# A nanobody against a Brevundimonas 2OG-Fe(II) oxygenase

The target is a 2OG-Fe(II) oxygenase from Brevundimonas, or possibly one domain of it. The site consists mostly of loops, bordered by strands and a helix.

Target sequence: MLQADLFGHAPQPAVPPGFDYWPDVLSAFEQAAVVEELQRLDFRPYEHMGYQGFRQIAAFGRRYDLERRRLETAAPWPDFLKALLGRLTGRLDLDEGAFVQALVNEYAPGAGIGWHRDRPVYGEILGVSFLAPCVMRLRRKDGTGWRRSAAPLAPGSAYRLSGAARSDWEHSISPMTALRYSITFRTLAGQSV

Starting nanobody: QVQLQESGGGLVQPGGSLRLSCAASGDTSSLFVWGWYRQSPGKQRELVATINSGGDTYHVYSVKGRFTISRENAKNAWYLQMNSLKPEDTGVYYCHAVSRGGRQSWGQGTQVTVSS

In silico complex, binder last:
Amino acid sequence: MLQADLFGHAPQPAVPPGFDYWPDVLSAFEQAAVVEELQRLDFRPYEHMGYQGFRQIAAFGRRYDLERRRLETAAPWPDFLKALLGRLTGRLDLDEGAFVQALVNEYAPGAGIGWHRDRPVYGEILGVSFLAPCVMRLRRKDGTGWRRSAAPLAPGSAYRLSGAARSDWEHSISPMTALRYSITFRTLAGQSV
Amino acid sequence: QVQLQESGGGLVQPGGSLRLSCAASGDTSSLFVWGWYRQSPGKQRELVATINSGGDTYHVYSVKGRFTISRENAKNAWYLQMNSLKPEDTGVYYCHAVSRGGRQSWGQGTQVTVSS
């Protein structure tokens, strides 16, 4: 099913099954408070898919170690991330206890992320966006070509990737033109929220 | 705190060139991304180009192939070489920097005018 633009412009391609979106989950005040905390974190460069040096990350909880090819316990969650998760899951009626990892992404201007799917060891993803808006591009193989979709991600909104959207579709974000943060929370494979 | 100062703007004919410079002072040790934005009359400020500590660059489509960002780490300075200038490049150009913690610094702006 094609989604219509809020202002009556041409319909956008329908998002994949298992992509959920909630606008305005966090107030402007709540967003500013989280951003203040994010700016104190110890970010590290993330090298992936050609947009490397402009995007940085901070990871907490269970994390897949590429070198050892296993899940490990990383840094403990800061209190503000625990509080944020509790707030989001309470408002969205999701299972707070299912989430094992928080990943904070800092997208400096020029940063994006290439086409990918999250590691199979993780299950469902809950994402929340701050500051600059972006468009999440989505694609899956369809014969010799690609079936494509896109979803806007507004500041203060949340999205969930489950089902086909998580397992069959790749996603990407084109280079940002202004600073953006996102926080993604992940379950382990086989866990539903 | 970080303070940024642009120079090198001015009036130029279509097809001409300018080189903008930005100098940073203060606590520059945490700066991670350096950039240029521009603002045309009546429009929003828009990204032009960025460069990171590793030398990777990004240029928006409208300037790619005409503008080149570069950085001189030893002098805490970065530059925008603007070639093949067009009237639509007219605007106030701001240098910009982002620290590893996401805090942003802006210059005061330098006018670039492209007209006959």

Structures and binding changes here are a model's predictions, not experimental observations. Numbering is sequential along each chain, not by antibody convention. Each variant is built from and compared with the best design so far, called the reference. Substitutions are always in the binder.

## CDR2 and the target's loops

What does Tyr58→His do in CDR2, where tyrosine rests against the target's Gly110 and Pro175? The variant ranks far lower and is set aside. It has no reliable modelled placement, so contacts cannot explain the result, though the smaller ring may give too little support in this background.

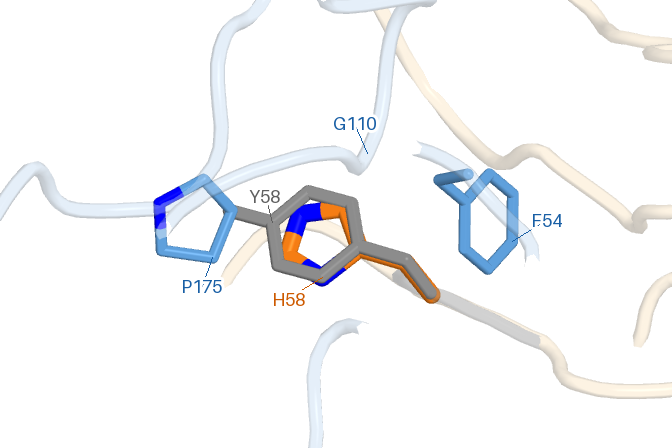
Tyr58→His overlaid on the reference pose near target Phe54, Gly110 and Pro175, with the old side chain gray, the new one orange and target residues blue. Throughout, dashed lines are the polar contacts of just the one model drawn; the discussion ignores those that don't recur across predictions.

How does Thr57→Val fare next door, where threonine only grazes target Phe54? Predicted affinity rises, and this variant becomes the reference. Valine also just grazes Phe54, but the binder repositions. Exchanging a hydroxyl for a methyl may act indirectly, since no new contact at this position explains the gain.

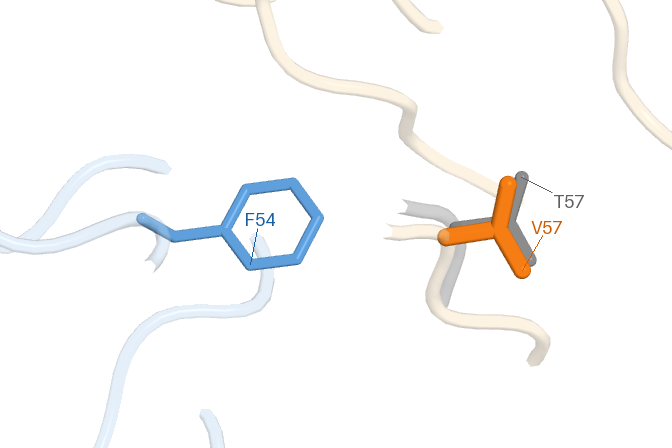
Thr57→Val beside target Phe54.

## CDR1 and the surrounding loops

What happens when Phe32→Tyr, Tyr58→His and Gln104→Glu come together? In the reference, CDR1's Phe32 touches target Gln56, Tyr58 meets Phe54, Gly110 and Pro175, and CDR3's Gln104 lies against Leu179. The variant is expected to be a much stronger binder, and all three substitutions carry forward.

In a shifted pose, Tyr32 contacts target Phe54, Gln56 and Ala108 and hydrogen-bonds to Glu106. His58 keeps Gly110 and Pro175, and Glu104 keeps Leu179. Binder Asn52 gains contact with Gly53 and His96 with Pro109, while Gly101's backbone bonds to Glu106. Tyrosine's hydroxyl suits a carboxylate partner, but no single substitution can take the credit. His58, unfavorable alone earlier, evidently depends on context.

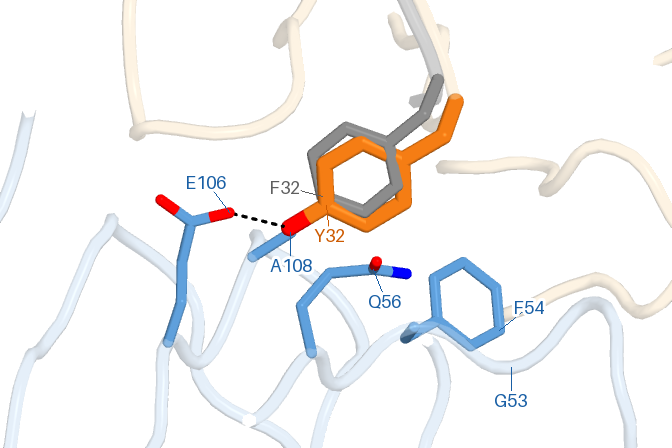
Phe32→Tyr among target Phe54, Gln56, Glu106 and Ala108.

What about Val98→Arg, at a CDR3 residue that just brushes target Pro109? It is predicted to be strongly deleterious. No dependable pose emerges; perhaps a long, charged side chain fits poorly beside this nonpolar patch.

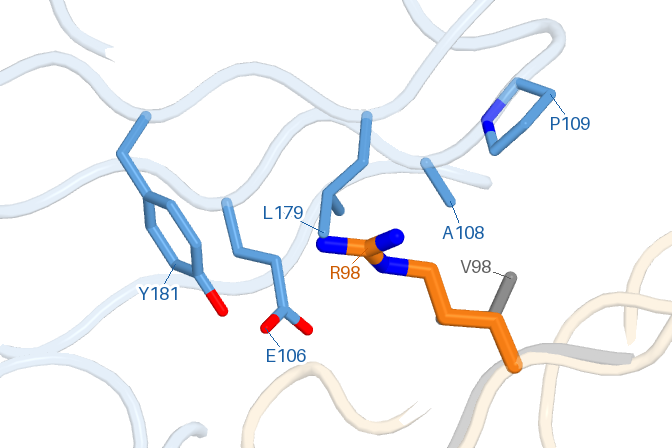
Val98→Arg overlaid on the reference pose near target Glu106, Pro109 and Leu179.

How do Tyr32→Phe, Asp56→Ile and Val98→Leu act together? Tyr32 holds its contacts and its bond to target Glu106, CDR2's Asp56 touches Phe54, and Val98 brushes Pro109. Predicted affinity falls sharply. Ile56 retains Phe54 and Leu98 reaches Pro109 and Leu179, but Phe32 merely touches Glu106. The binder moves, separating its Val33 from Phe54 and Ala108 and its Asn52 from Gly53. The missing hydroxyl is one plausible cause among three changes.

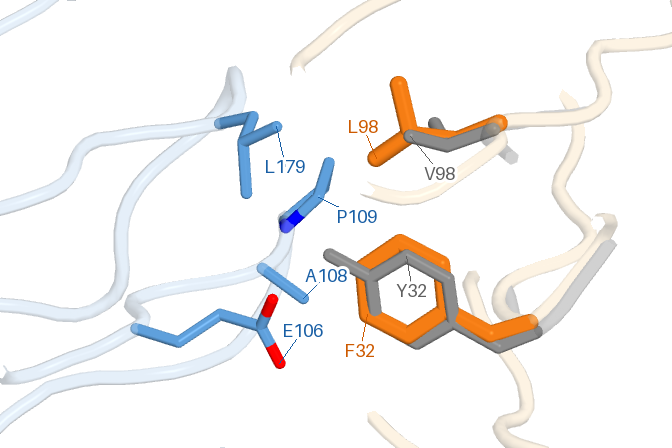
Tyr32→Phe and Val98→Leu near target Glu106, Ala108, Pro109 and Leu179, with the old binder overlaid on the new pose.

What follows from Tyr32→Thr, replacing the residue that spans target Phe54, Gln56, Ala108 and Glu106? This variant ranks far lower, with no trustworthy pose. Threonine has a hydroxyl but probably lacks the reach and ring surface to stand in for tyrosine.

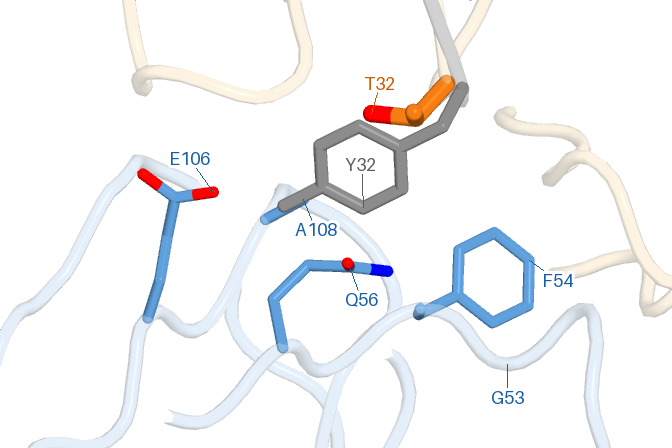
Tyr32→Thr overlaid on the reference pose near target Phe54, Gln56, Glu106 and Ala108.

What is the effect of Val33→Arg, Thr50→Arg and Gly101→Ser? Val33 sits against target Phe54 and Ala108. CDR2's Thr50 contacts Phe54 and Pro109 and bonds to the latter's backbone, while Gly101's backbone bonds to Glu106 and Tyr181. The combination is computed to be highly unfavorable. Its placement is uncertain; two arginines could crowd the nonpolar surface, although their effect cannot be separated from serine's.

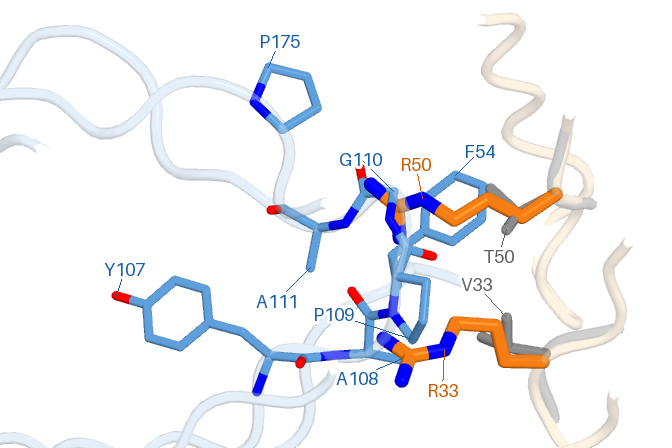
Val33→Arg and Thr50→Arg overlaid on the reference pose near target Phe54, Ala108 and Pro109.

## CDR3 and its partners

How does the binder respond to Glu104→Ser, where glutamate lies against target Leu179? It is expected to be a much weaker binder. Serine makes no lasting target contact, binder His96 leaves Pro109, and Gly102 loses its bond to Tyr181. Glutamate's longer chain may both cover the leucine and steady CDR3.

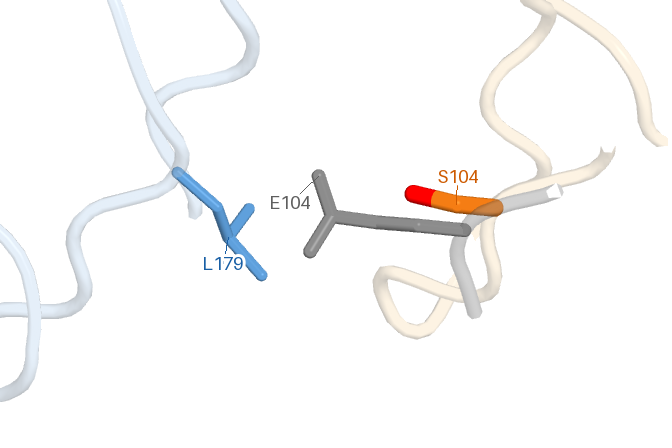
Glu104→Ser beside target Leu179.

And Gly102→Ser, where glycine's backbone hydrogen-bonds to target Gln39, Glu106 and Tyr181? Predicted affinity falls steeply. Serine bonds to Glu106 and Tyr181 but not Gln39. Binder Gly101 loses both its bonds, although Asn52 gains one to target Gly53's backbone. Glycine probably permits a loop shape that a side chain disturbs.

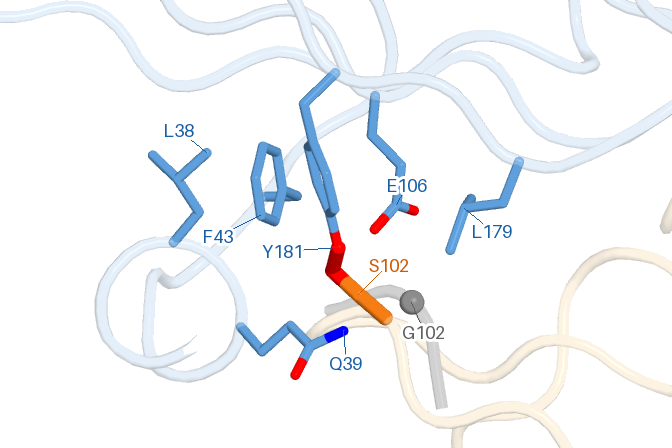
Gly102→Ser near target Gln39, Glu106 and Tyr181.

What does His96→Leu do, given that histidine leans on target Pro109? The substitution is predicted to be strongly deleterious. Leucine scarcely reaches the proline, and binder Glu104 loses Leu179. Histidine's flat, polar ring may fit here and support CDR3 in a way that branched leucine cannot.

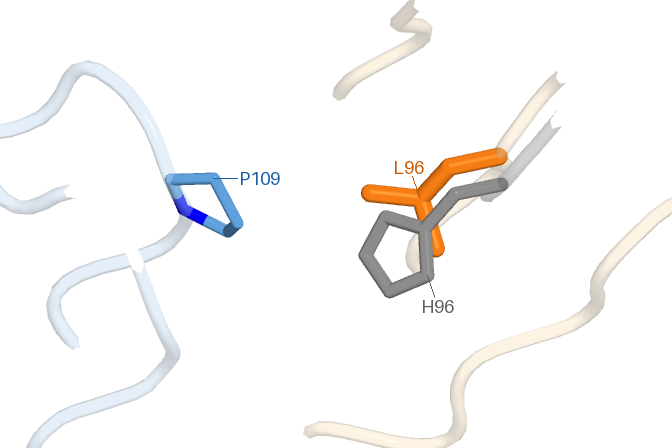
His96→Leu beside target Pro109.

How do Tyr32→Trp, His96→Phe and Gly102→Thr fare? Tyr32 spans the target surface from Phe54 to Glu106, His96 meets Pro109, and Gly102 bonds to Gln39, Glu106 and Tyr181. The variant ranks far lower. With no credible pose, the cause stays open, though all three add bulk and could disrupt the fit or nearby hydrogen bonds.

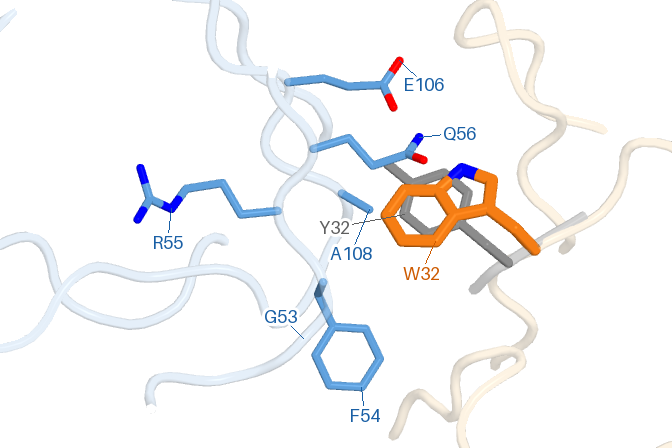
Tyr32→Trp near target Phe54, Gln56, Glu106 and Ala108.

What does Gly101→Ser do alone, at a residue whose backbone bonds to target Glu106 and Tyr181? It is computed to be very unfavorable. The pose changes and serine finds no stable target contact. Binder Tyr32 loses Ala108, Asn52 loses Gly53, and Gly102 loses its bond to Tyr181. Glycine's small size and flexibility seem to matter here too.

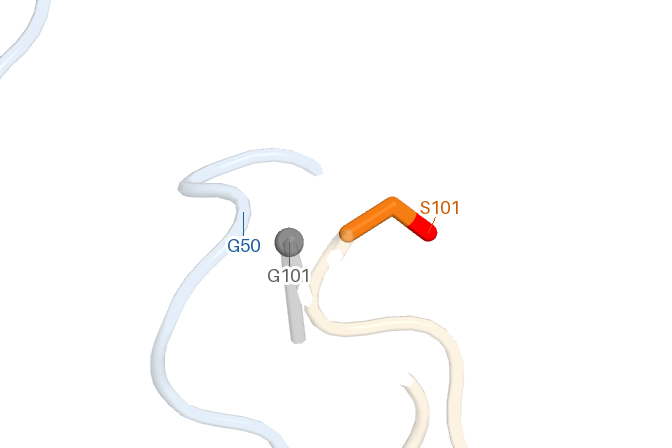
Gly101→Ser near target Gly50, with the old binder overlaid on the new pose.

## CDR1 and CDR2 around target Phe54

What if Tyr32→Phe, Val57→Thr and His58→Tyr restore three starting residues? Tyr32 bonds to target Glu106 amid its other contacts, Val57 grazes Phe54, and His58 meets Gly110 and Pro175. A much weaker binder is expected. Thr57 still grazes Phe54 and Tyr58 adds contact with it, but Phe32 only touches Glu106. As the binder shifts, Val33 loses Phe54, framework Leu47 loses Pro109, and Asn52 loses Gly53. Glu104, the sole remaining change from the start, apparently cannot sustain the gain alone.

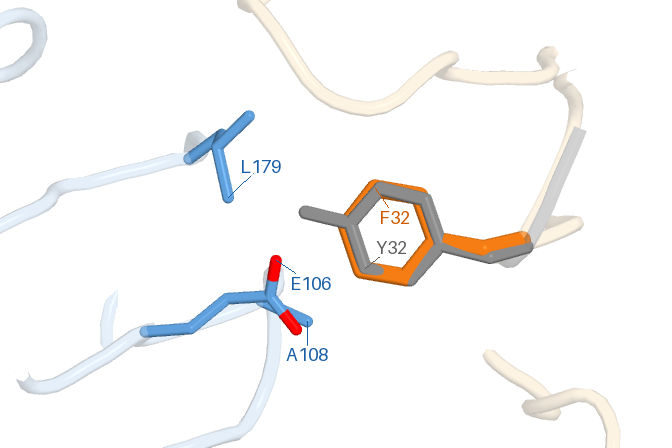
Tyr32→Phe near target Glu106, Ala108 and Leu179, with the old binder overlaid on the new pose.

How is Val33→Leu received, where valine nestles against target Phe54 and Ala108? Predicted affinity falls greatly, and the model settles on no convincing pose. Both residues are nonpolar, so size or branching is the likely problem.

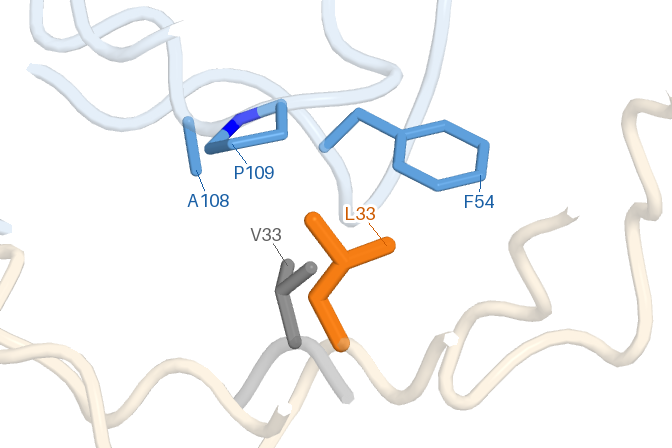
Val33→Leu overlaid on the reference pose near target Phe54, Ala108 and Pro109.

What comes of Val57→Phe, where valine lightly touches target Phe54? It is predicted to be about neutral, and the reference stays. The ring makes equally little contact, suggesting room for bulk but little to gain from it.

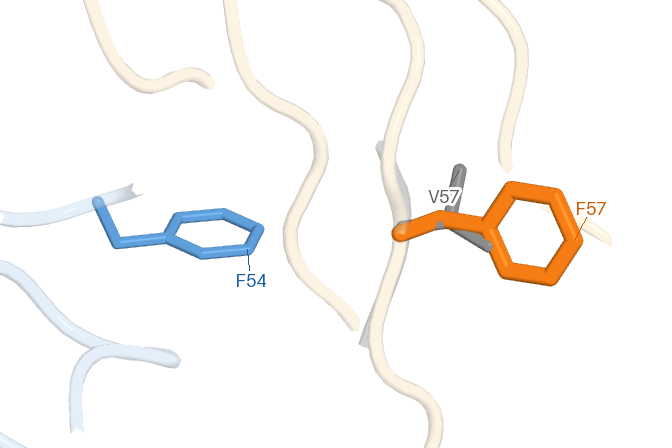
Val57→Phe beside target Phe54.

## The whole interface

The best design carries Phe32→Tyr, Thr57→Val, Tyr58→His and Gln104→Glu. It ranks far higher than the start, and its interface is modelled with confidence.

Final nanobody: QVQLQESGGGLVQPGGSLRLSCAASGDTSSLYVWGWYRQSPGKQRELVATINSGGDVHHVYSVKGRFTISRENAKNAWYLQMNSLKPEDTGVYYCHAVSRGGRESWGQGTQVTVSS

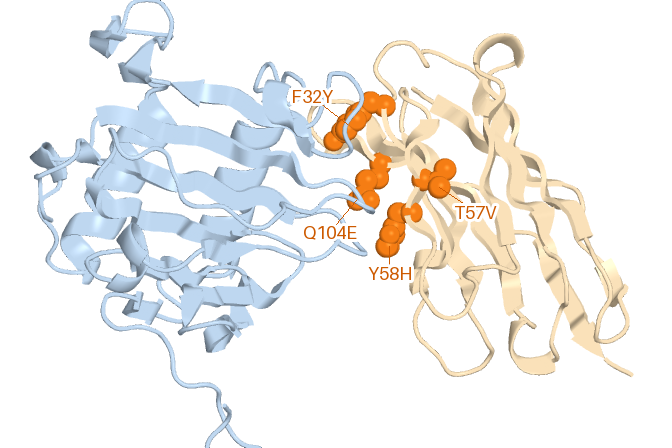
The final complex, with the target pale blue, the binder pale orange and side chains that differ from the start as orange spheres.

At the target's polar patch, the predictions favor tyrosine at binder position 32, pairing a ring for Phe54, Gln56 and Ala108 with a hydroxyl for Glu106. They also favor glycines at 101 and 102, whose backbones bond to Glu106 and Tyr181.

Along the target's loops, they favor compact Val33 against Phe54 and Ala108, His96 against Pro109, and Glu104 reaching Leu179. Position 57 accepts either valine or phenylalanine, while His58 is supported only alongside the other retained substitutions. Binder Thr50 and framework Tyr37 bond to the backbones of target Pro109 and Thr177, respectively, though neither is tested alone.

The predictions argue against enlarging Val33, putting arginine at 98, shortening Tyr32 or Glu104, replacing His96 with leucine, or giving either CDR3 glycine a side chain.